Mutating a minibinder against an HPt domain

The target is the FOG: HPt domain from Eubacteriales.

Target sequence: MTLEECYRALGGSYSDVLARLVDDKMITKYLNKFTKDTSYRDIFAALENNDYETAFRAAHTLKGICLNLGLENLYKAAYKVTEALRQKTDETTPEMLDELKSSYNSSILAIQQL

Starting binder sequence: MTIEEKNKLFLEFAKKIAKEYPGGGVVNLRLLTEESDGSVEINPNVILEYRPRLGLYHVTEIDEETDHIHSEKYDTEGNFLDEYDVFPQ

A model of the two together, with the target as the first chain:
Amino acid sequence: MTLEECYRALGGSYSDVLARLVDDKMITKYLNKFTKDTSYRDIFAALENNDYETAFRAAHTLKGICLNLGLENLYKAAYKVTEALRQKTDETTPEMLDELKSSYNSSILAIQQL
Amino acid sequence: MTIEEKNKLFLEFAKKIAKEYPGGGVVNLRLLTEESDGSVEINPNVILEYRPRLGLYHVTEIDEETDHIHSEKYDTEGNFLDEYDVFPQ
């Protein structure tokens, strides 16, 4: 799978990301860092502990990663979860969390096929 | 001039460029900074981007030694919306 094919699966724009991150080597390096990042799992761990401040910070971090790396499907899902946690209360819904899980898993699978 | 004042000028410059390219996309400005000797040059470490699909301006600074990305997003009126530190040390 090429980077261009990968970004189609991510719902993003390879050309936009290339202009921001300079070249394919840099893009691939950041995508690999994303696959090792713990923000996604930290959201769910914090929710399990009713720690909505920590859940918000993890969701906000994941949203920032997605914004900068062009993971636009995951960005949209993380945006909703971040907003649902902004007041340090749990306003997430099962639908939001299912969308987050689905888009995260799809993003990981696409990046792993580079 | 302070960093904040320089960034405000960069955003005003970006709004002028966005008017010339209303379809959007990445406009890599490599924003202007004032050097210690008073000269002005493009700062190669700072990228200003108009992102119409997201309805925002995006300012990005990459530290290539650490891979840290600092970024800021602004609405289309130039109001600060949020900031991120991605993969910090």

All structures and mutation effects described here are inferred from computer modelling of the interface, not measured.

1. The binder's Ile69, on strand 4, rests against the target's Tyr30 and Asn68. What happens on mutating isoleucine 69 to serine? Predicted affinity is far lower, and the starting design remains the running best. The variant cannot be placed reliably on the target, so its contacts are unknown. Serine is small and polar, and probably leaves a gap where isoleucine covers the tyrosine ring.

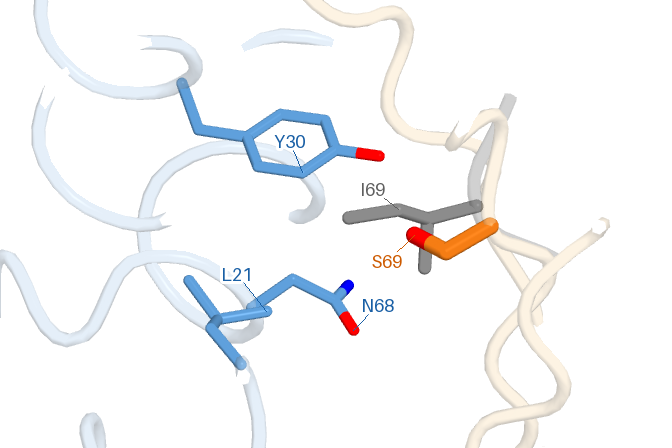
Isoleucine 69 to serine, overlaid on the earlier design's pose, with the old side chain gray, the new one orange and the target's Leu21, Tyr30 and Asn68 blue. In every panel, a dashed line is a polar contact in that particular model; the description keeps to bonds found in a majority of the models.

2. Arg53, in a binder loop, forms salt bridges with the target's Asp16 and Glu72. How does the design respond to changing arginine 53 to asparagine? Predicted affinity is about the same, and the mutation is not kept. Asn53 makes no lasting contact with the target, which suggests that the bridges add little. Exposed charges are often nearly as well satisfied by water as by each other.

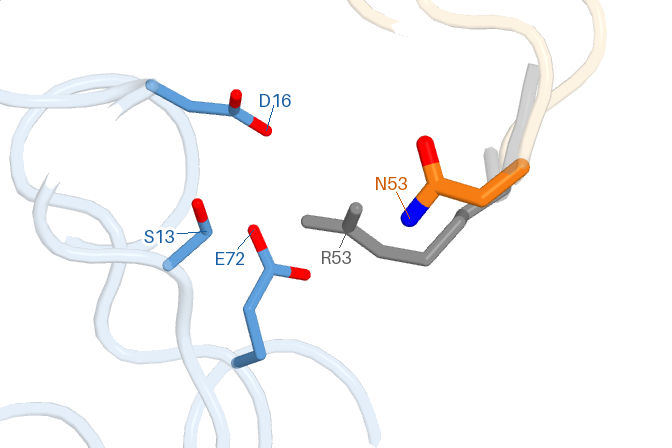
Arginine 53 to asparagine, with the target's Ser13, Asp16 and Glu72.

3. On strand 2, the binder's Glu49 pairs with the positive charge of the target's Arg20. What is the effect of shortening glutamate 49 to aspartate? There is no real change in predicted affinity, so Glu49 stays. Asp49 makes the same salt bridge, perhaps because the long, flexible arginine can accommodate either reach.

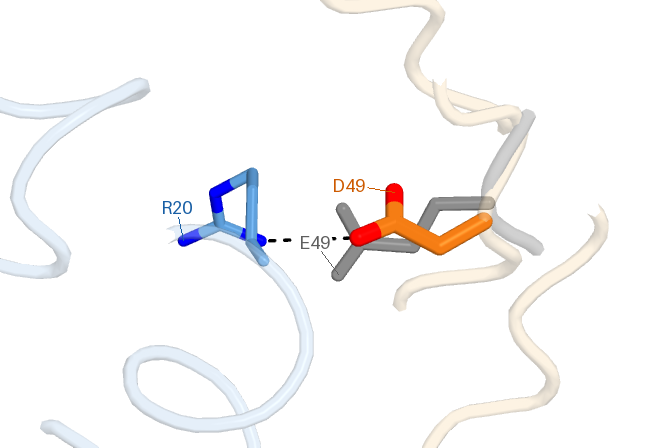
Glutamate 49 to aspartate, beside the target's Arg20.

4. What if the binder's loop residue that bridges to the target's Asp16 and Glu72 goes from arginine 53 to lysine? Predicted affinity holds about level, and the running best is unchanged. Although still positive, Lys53 finds no steady partner. The binder's Arg51 loses its hydrogen bond to the backbone of the target's Leu67, while the binder's Lys73 comes to lie against that leucine. As in round 2, the bridges from position 53 appear dispensable.

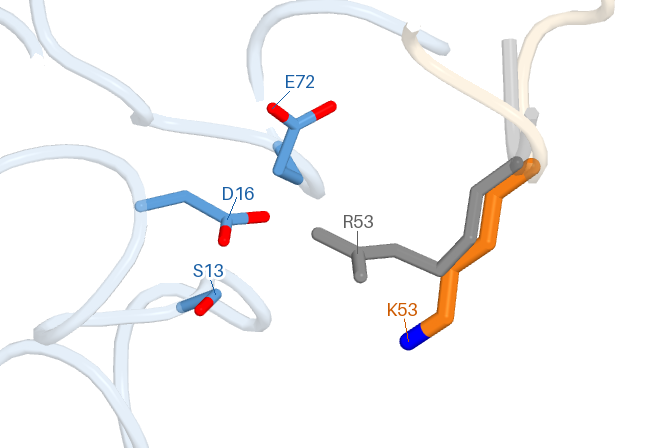
Arginine 53 to lysine, with the target's Ser13, Asp16 and Glu72.

5. The binder's Ile69 meets the target's Tyr30 and Asn68 with a side chain that branches next to the backbone. What comes of mutating isoleucine 69 to leucine, which branches farther out? Predicted affinity is lower, and isoleucine is retained. Leu69 touches Asn68 but no longer Tyr30. The binder's Leu54 and Lys73 also part from the target's Tyr75, and its Arg53 from the target's Glu72. Together with round 1, this suggests that the site needs a particular shape as well as a nonpolar surface.

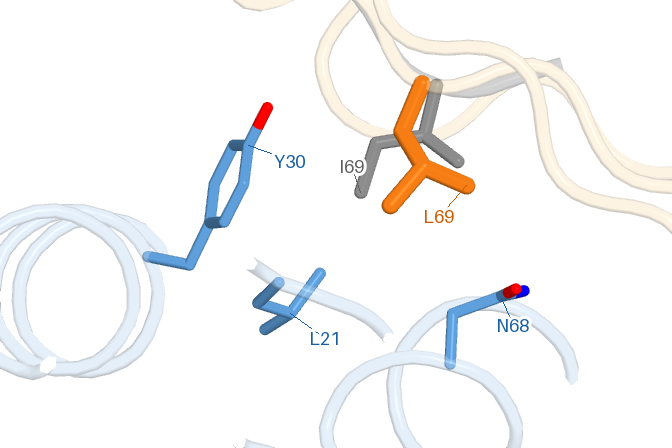
Isoleucine 69 to leucine, with the target's Leu21, Tyr30 and Asn68.

6. Phe87, in a loop near the binder's C-terminus, sits among the target's Tyr30, Lys33, Phe34, Asp37, Ile65 and Leu69. How does phenylalanine 87 to valine fare? It gives far lower predicted affinity and is set aside. No trustworthy arrangement of the complex emerges. Valine is nonpolar too, but is probably much too short to fill the pocket that the ring occupies.

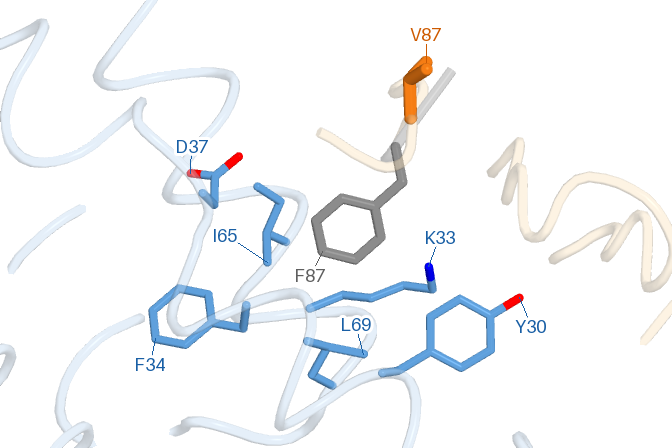
Phenylalanine 87 to valine, with target residues including Tyr30, Phe34, Ile65 and Leu69.

7. Val27 lies in a binder loop and has no stable contact with the target. What does mutating valine 27 to serine do? Predicted affinity is far higher, and this variant becomes the running best. Ser27 makes no stable contact either. Elsewhere, the binder's Arg30 gains a salt bridge to the target's Asp16, and the binder's Asp37 settles against that same residue despite their like charges. The binder's Val26 leaves the target's Ala19, and its Asp82 loses a bridge to the target's Lys63. Serine may let the loop adopt a more suitable shape, but direct contacts do not explain the gain.

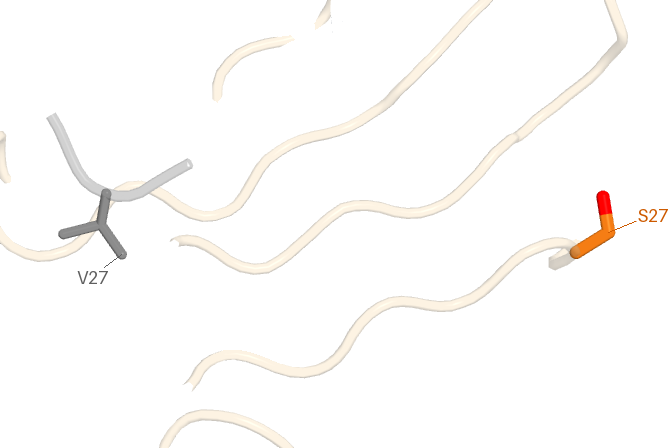
Valine 27 to serine, with the old binder overlaid on the new pose and no target residue near enough to draw.

8. In the running best, Ile62 on binder strand 3 leans on the target's Leu21. What follows from changing isoleucine 62 to threonine? The result is far lower predicted affinity, so Ile62 stays. Thr62 only grazes the target's Arg20, and the binder's Arg51 loses its hydrogen bond to the backbone of the target's Leu67. Threonine branches as isoleucine does but is shorter and polar, so the likely cost is the lost hydrophobic contact with Leu21.

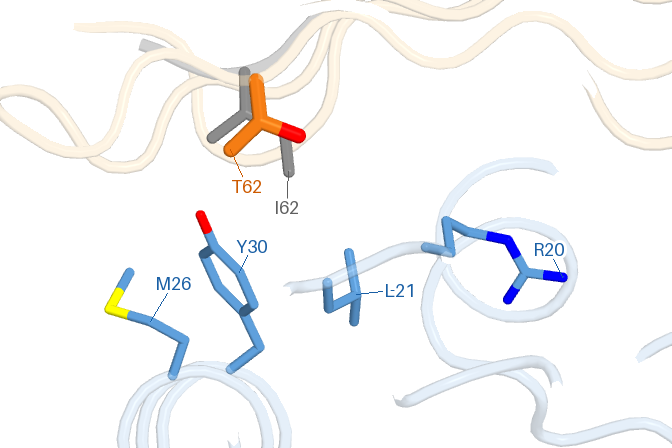
Isoleucine 62 to threonine, with the target's Arg20, Leu21, Met26 and Tyr30.

9. Thr60, on the same binder strand, lies against the target's Arg20. How does threonine 60 to alanine compare? Predicted affinity is higher, and Ala60 joins Ser27 in the running best. The alanine just brushes the target's Asn68, while the binder's Arg30 gains contact with the target's Ala19. The binder's His58 leaves Arg20, and its Arg51 gives up the backbone bond to the target's Leu67. A smaller side chain may relieve crowding and let the surfaces settle together, though the contacts alone do not establish this.

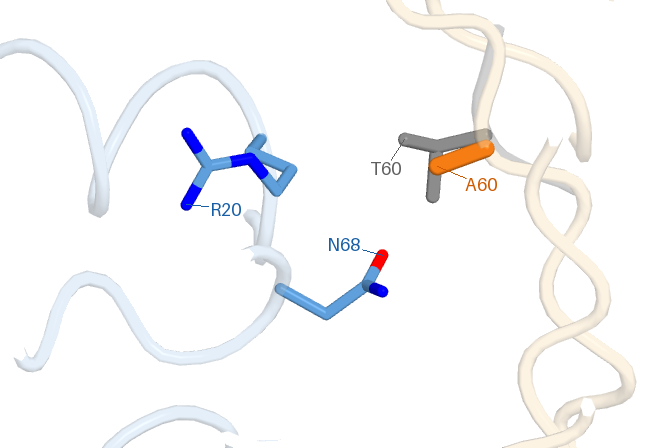
Threonine 60 to alanine, with the target's Arg20 and Asn68.

10. The binder's loop residue Arg30 now bridges to the target's Asp16 and touches its Ala19. What is the result of mutating arginine 30 to histidine? Predicted affinity comes out lower, and arginine is kept. His30 has no steady hold on the target, probably because it is shorter and mostly uncharged. The binder's Arg51 regains its backbone bond to the target's Leu67, and its Arg53 bridges to the target's Glu72, but these apparently do not compensate.

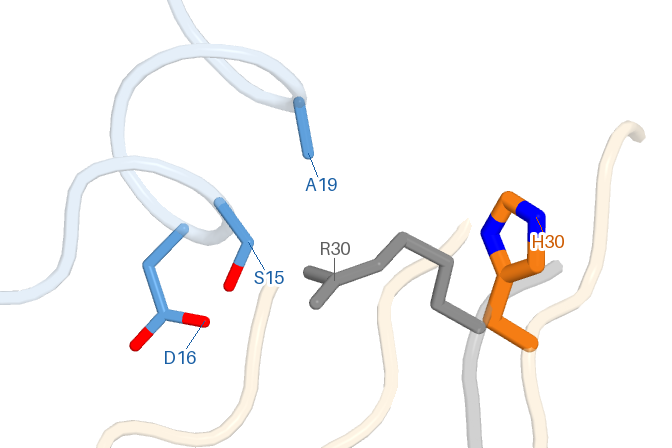
Arginine 30 to histidine, with the target's Ser15, Asp16 and Ala19.

11. Ile47, on binder strand 2, only skims the target's Ala19 and Arg20. What happens on trimming isoleucine 47 to valine? Predicted affinity hardly moves, and the running best stands. Val47 rests against Arg20 despite being smaller. Both residues suit a strand, and the extra carbon of isoleucine seems to contribute little here.

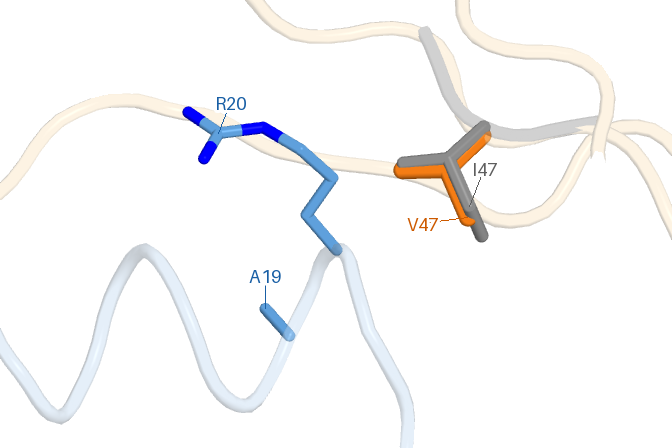
Isoleucine 47 to valine, with the target's Ala19 and Arg20.

12. At the same binder position, lightly touching the target's Ala19 and Arg20, what about isoleucine 47 to lysine? Again predicted affinity is about the same, and Ile47 remains. Lys47 donates a hydrogen bond to the backbone of Ala19. The binder's Arg51 bonds to the backbone of the target's Leu67, and its Arg53 bridges to the target's Asp16 and Glu72. Position 47 is probably exposed enough to accept varied side chains, and added polar contacts need not bring a net gain.

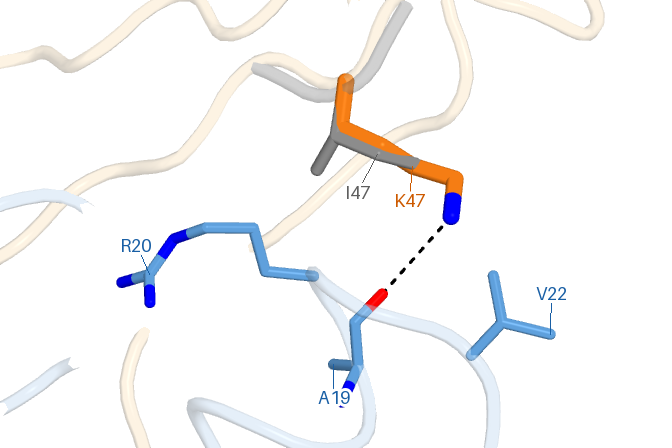
Isoleucine 47 to lysine, with the target's Ala19, Arg20 and Val22.

13. In the running best, the binder's Phe87 is surrounded by the target's Tyr30, Lys33, Asp37, Ile65 and Leu69. How does the design take phenylalanine 87 to tryptophan? Predicted affinity is lower, and the mutation is dropped. Trp87 hydrogen bonds to the target's Asp37 and keeps the other neighbors, while the binder's Glu64 reaches the target's Met26. However, the binder's His58 loses its hydrogen bond to the target's Asn68, and the binder's Asp37 and Asp67 lose close packing with the target's Asp16 and Lys29, respectively. The larger ring may fit only by shifting the rest of the interface.

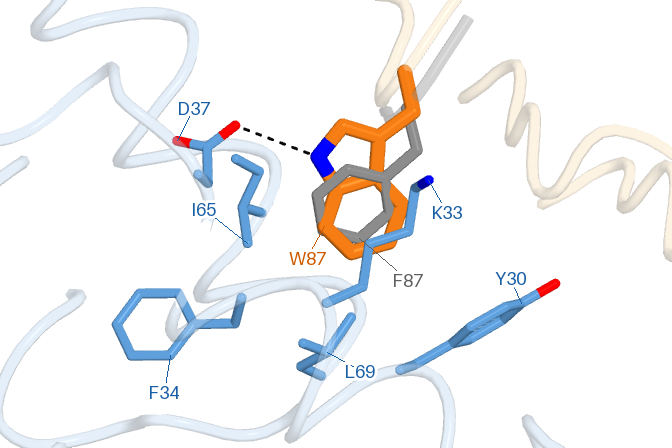
Phenylalanine 87 to tryptophan, with target residues including Tyr30, Lys33, Asp37 and Ile65.

14. The binder's Glu49 lies along the target's Arg20 and forms a salt bridge with it. What does neutralizing glutamate 49 to glutamine bring? It leaves predicted affinity essentially unchanged and is not carried forward. Gln49 still lies along Arg20, hydrogen bonding to it and to the backbone of the target's Asp16. The binder's His58 also meets Arg20, its Arg51 bonds to the target's Leu67 backbone, and its Arg30 trades the target's Ala19 for a backbone bond to Ser15. Hydrogen bonds seem able to stand in for the charge pair.

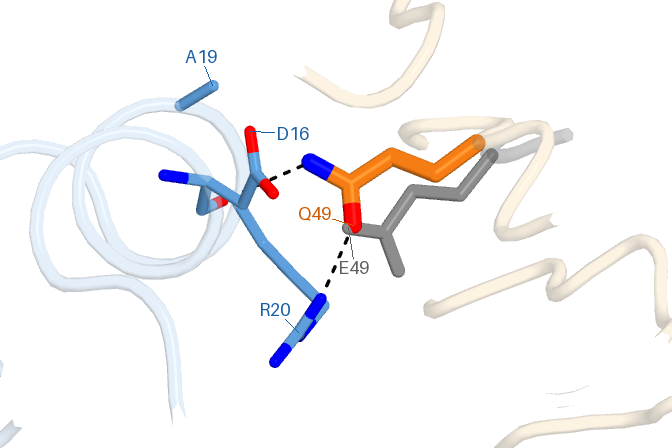
Glutamate 49 to glutamine, with the target's Asp16, Ala19 and Arg20.

15. What if the binder residue nestled among the target's Tyr30, Lys33, Asp37, Ile65 and Leu69 changes from phenylalanine 87 to leucine? Predicted affinity is far lower, so phenylalanine stays. Leu87 makes no persistent contact. The binder's Pro88 replaces its Asp67 in packing against the target's Lys33, and its Lys73 meets the target's Leu67. The binder's Asp37 and Glu49 lose packing with the target's Asp16 and Arg20, respectively. With rounds 6 and 13, this points to a pocket suited to a flat ring of phenylalanine's size.

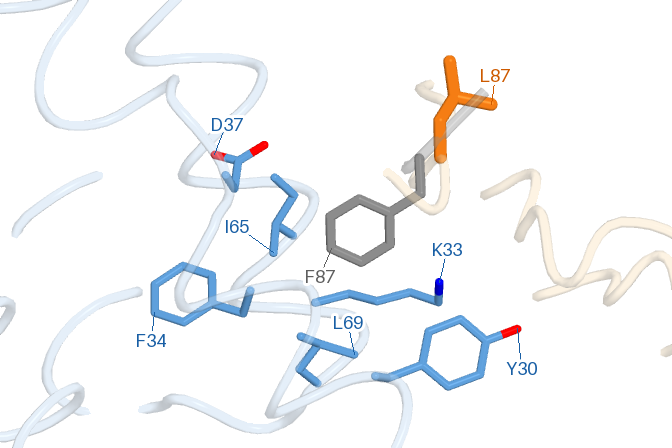
Phenylalanine 87 to leucine, with target residues including Tyr30, Lys33, Ile65 and Leu69.

16. Tyr84, on binder strand 5, spreads across His60, Lys63, Gly64 and Leu67 of a target helix. What is the effect of tyrosine 84 to lysine? The variant has lower predicted affinity and is not adopted. Lys84 touches the target's His60 and Thr61, hydrogen bonding to the latter. The binder's Lys73 shifts from the target's Tyr75 to Leu67, and its Asp82 and Asp37 lose packing with the target's His60 and Asp16, respectively. A slender lysine probably cannot cover the flat patch at Gly64 as a ring does.

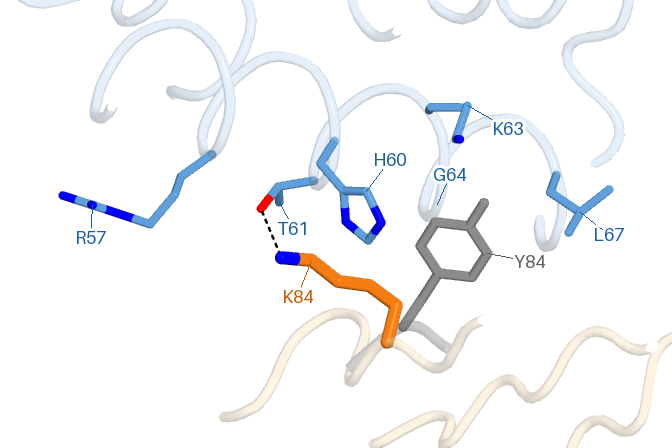
Tyrosine 84 to lysine, with target residues including His60, Thr61, Lys63, Gly64 and Leu67.

The best design overall is that of round 9, which combines valine 27 to serine with threonine 60 to alanine. Its predicted affinity is far higher than that of the start, and its interface is modelled with confidence.

Final binder sequence: MTIEEKNKLFLEFAKKIAKEYPGGGVSNLRLLTEESDGSVEINPNVILEYRPRLGLYHVAEIDEETDHIHSEKYDTEGNFLDEYDVFPQ

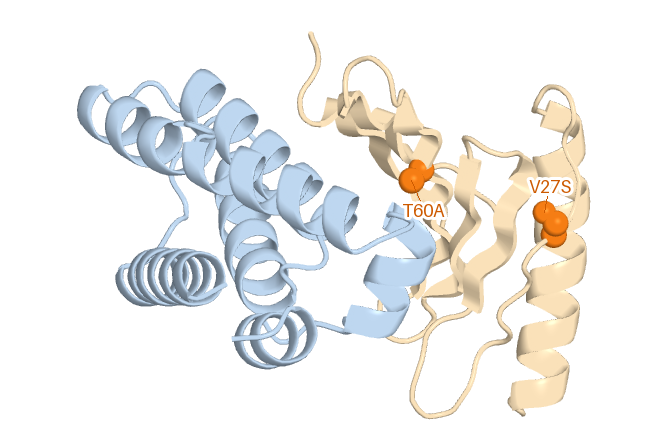
The final complex, with the target pale blue, the binder pale orange and side chains that differ from the start as orange spheres.

For this target, the predictions favor closely fitted nonpolar side chains: binder Phe87 in the pocket by the target's Tyr30, Ile65 and Leu69, binder Ile69 against the target's Tyr30 and Asn68, and binder Ile62 near the target's Leu21. They also favor the binder's Tyr84 ring over the target's Gly64, and its long, positive Arg30 reaching the target's Asp16. Small residues are preferred at binder positions 27 and 60, where serine and alanine seem to help indirectly. Positions 47, 49 and 53 tolerate the substitutions tried, even where a salt bridge is lost.

The binder changes to avoid are smaller polar residues at 62 or 69, leucine at 69, histidine at 30, lysine at 84, and either an aliphatic side chain or a bulkier ring at 87.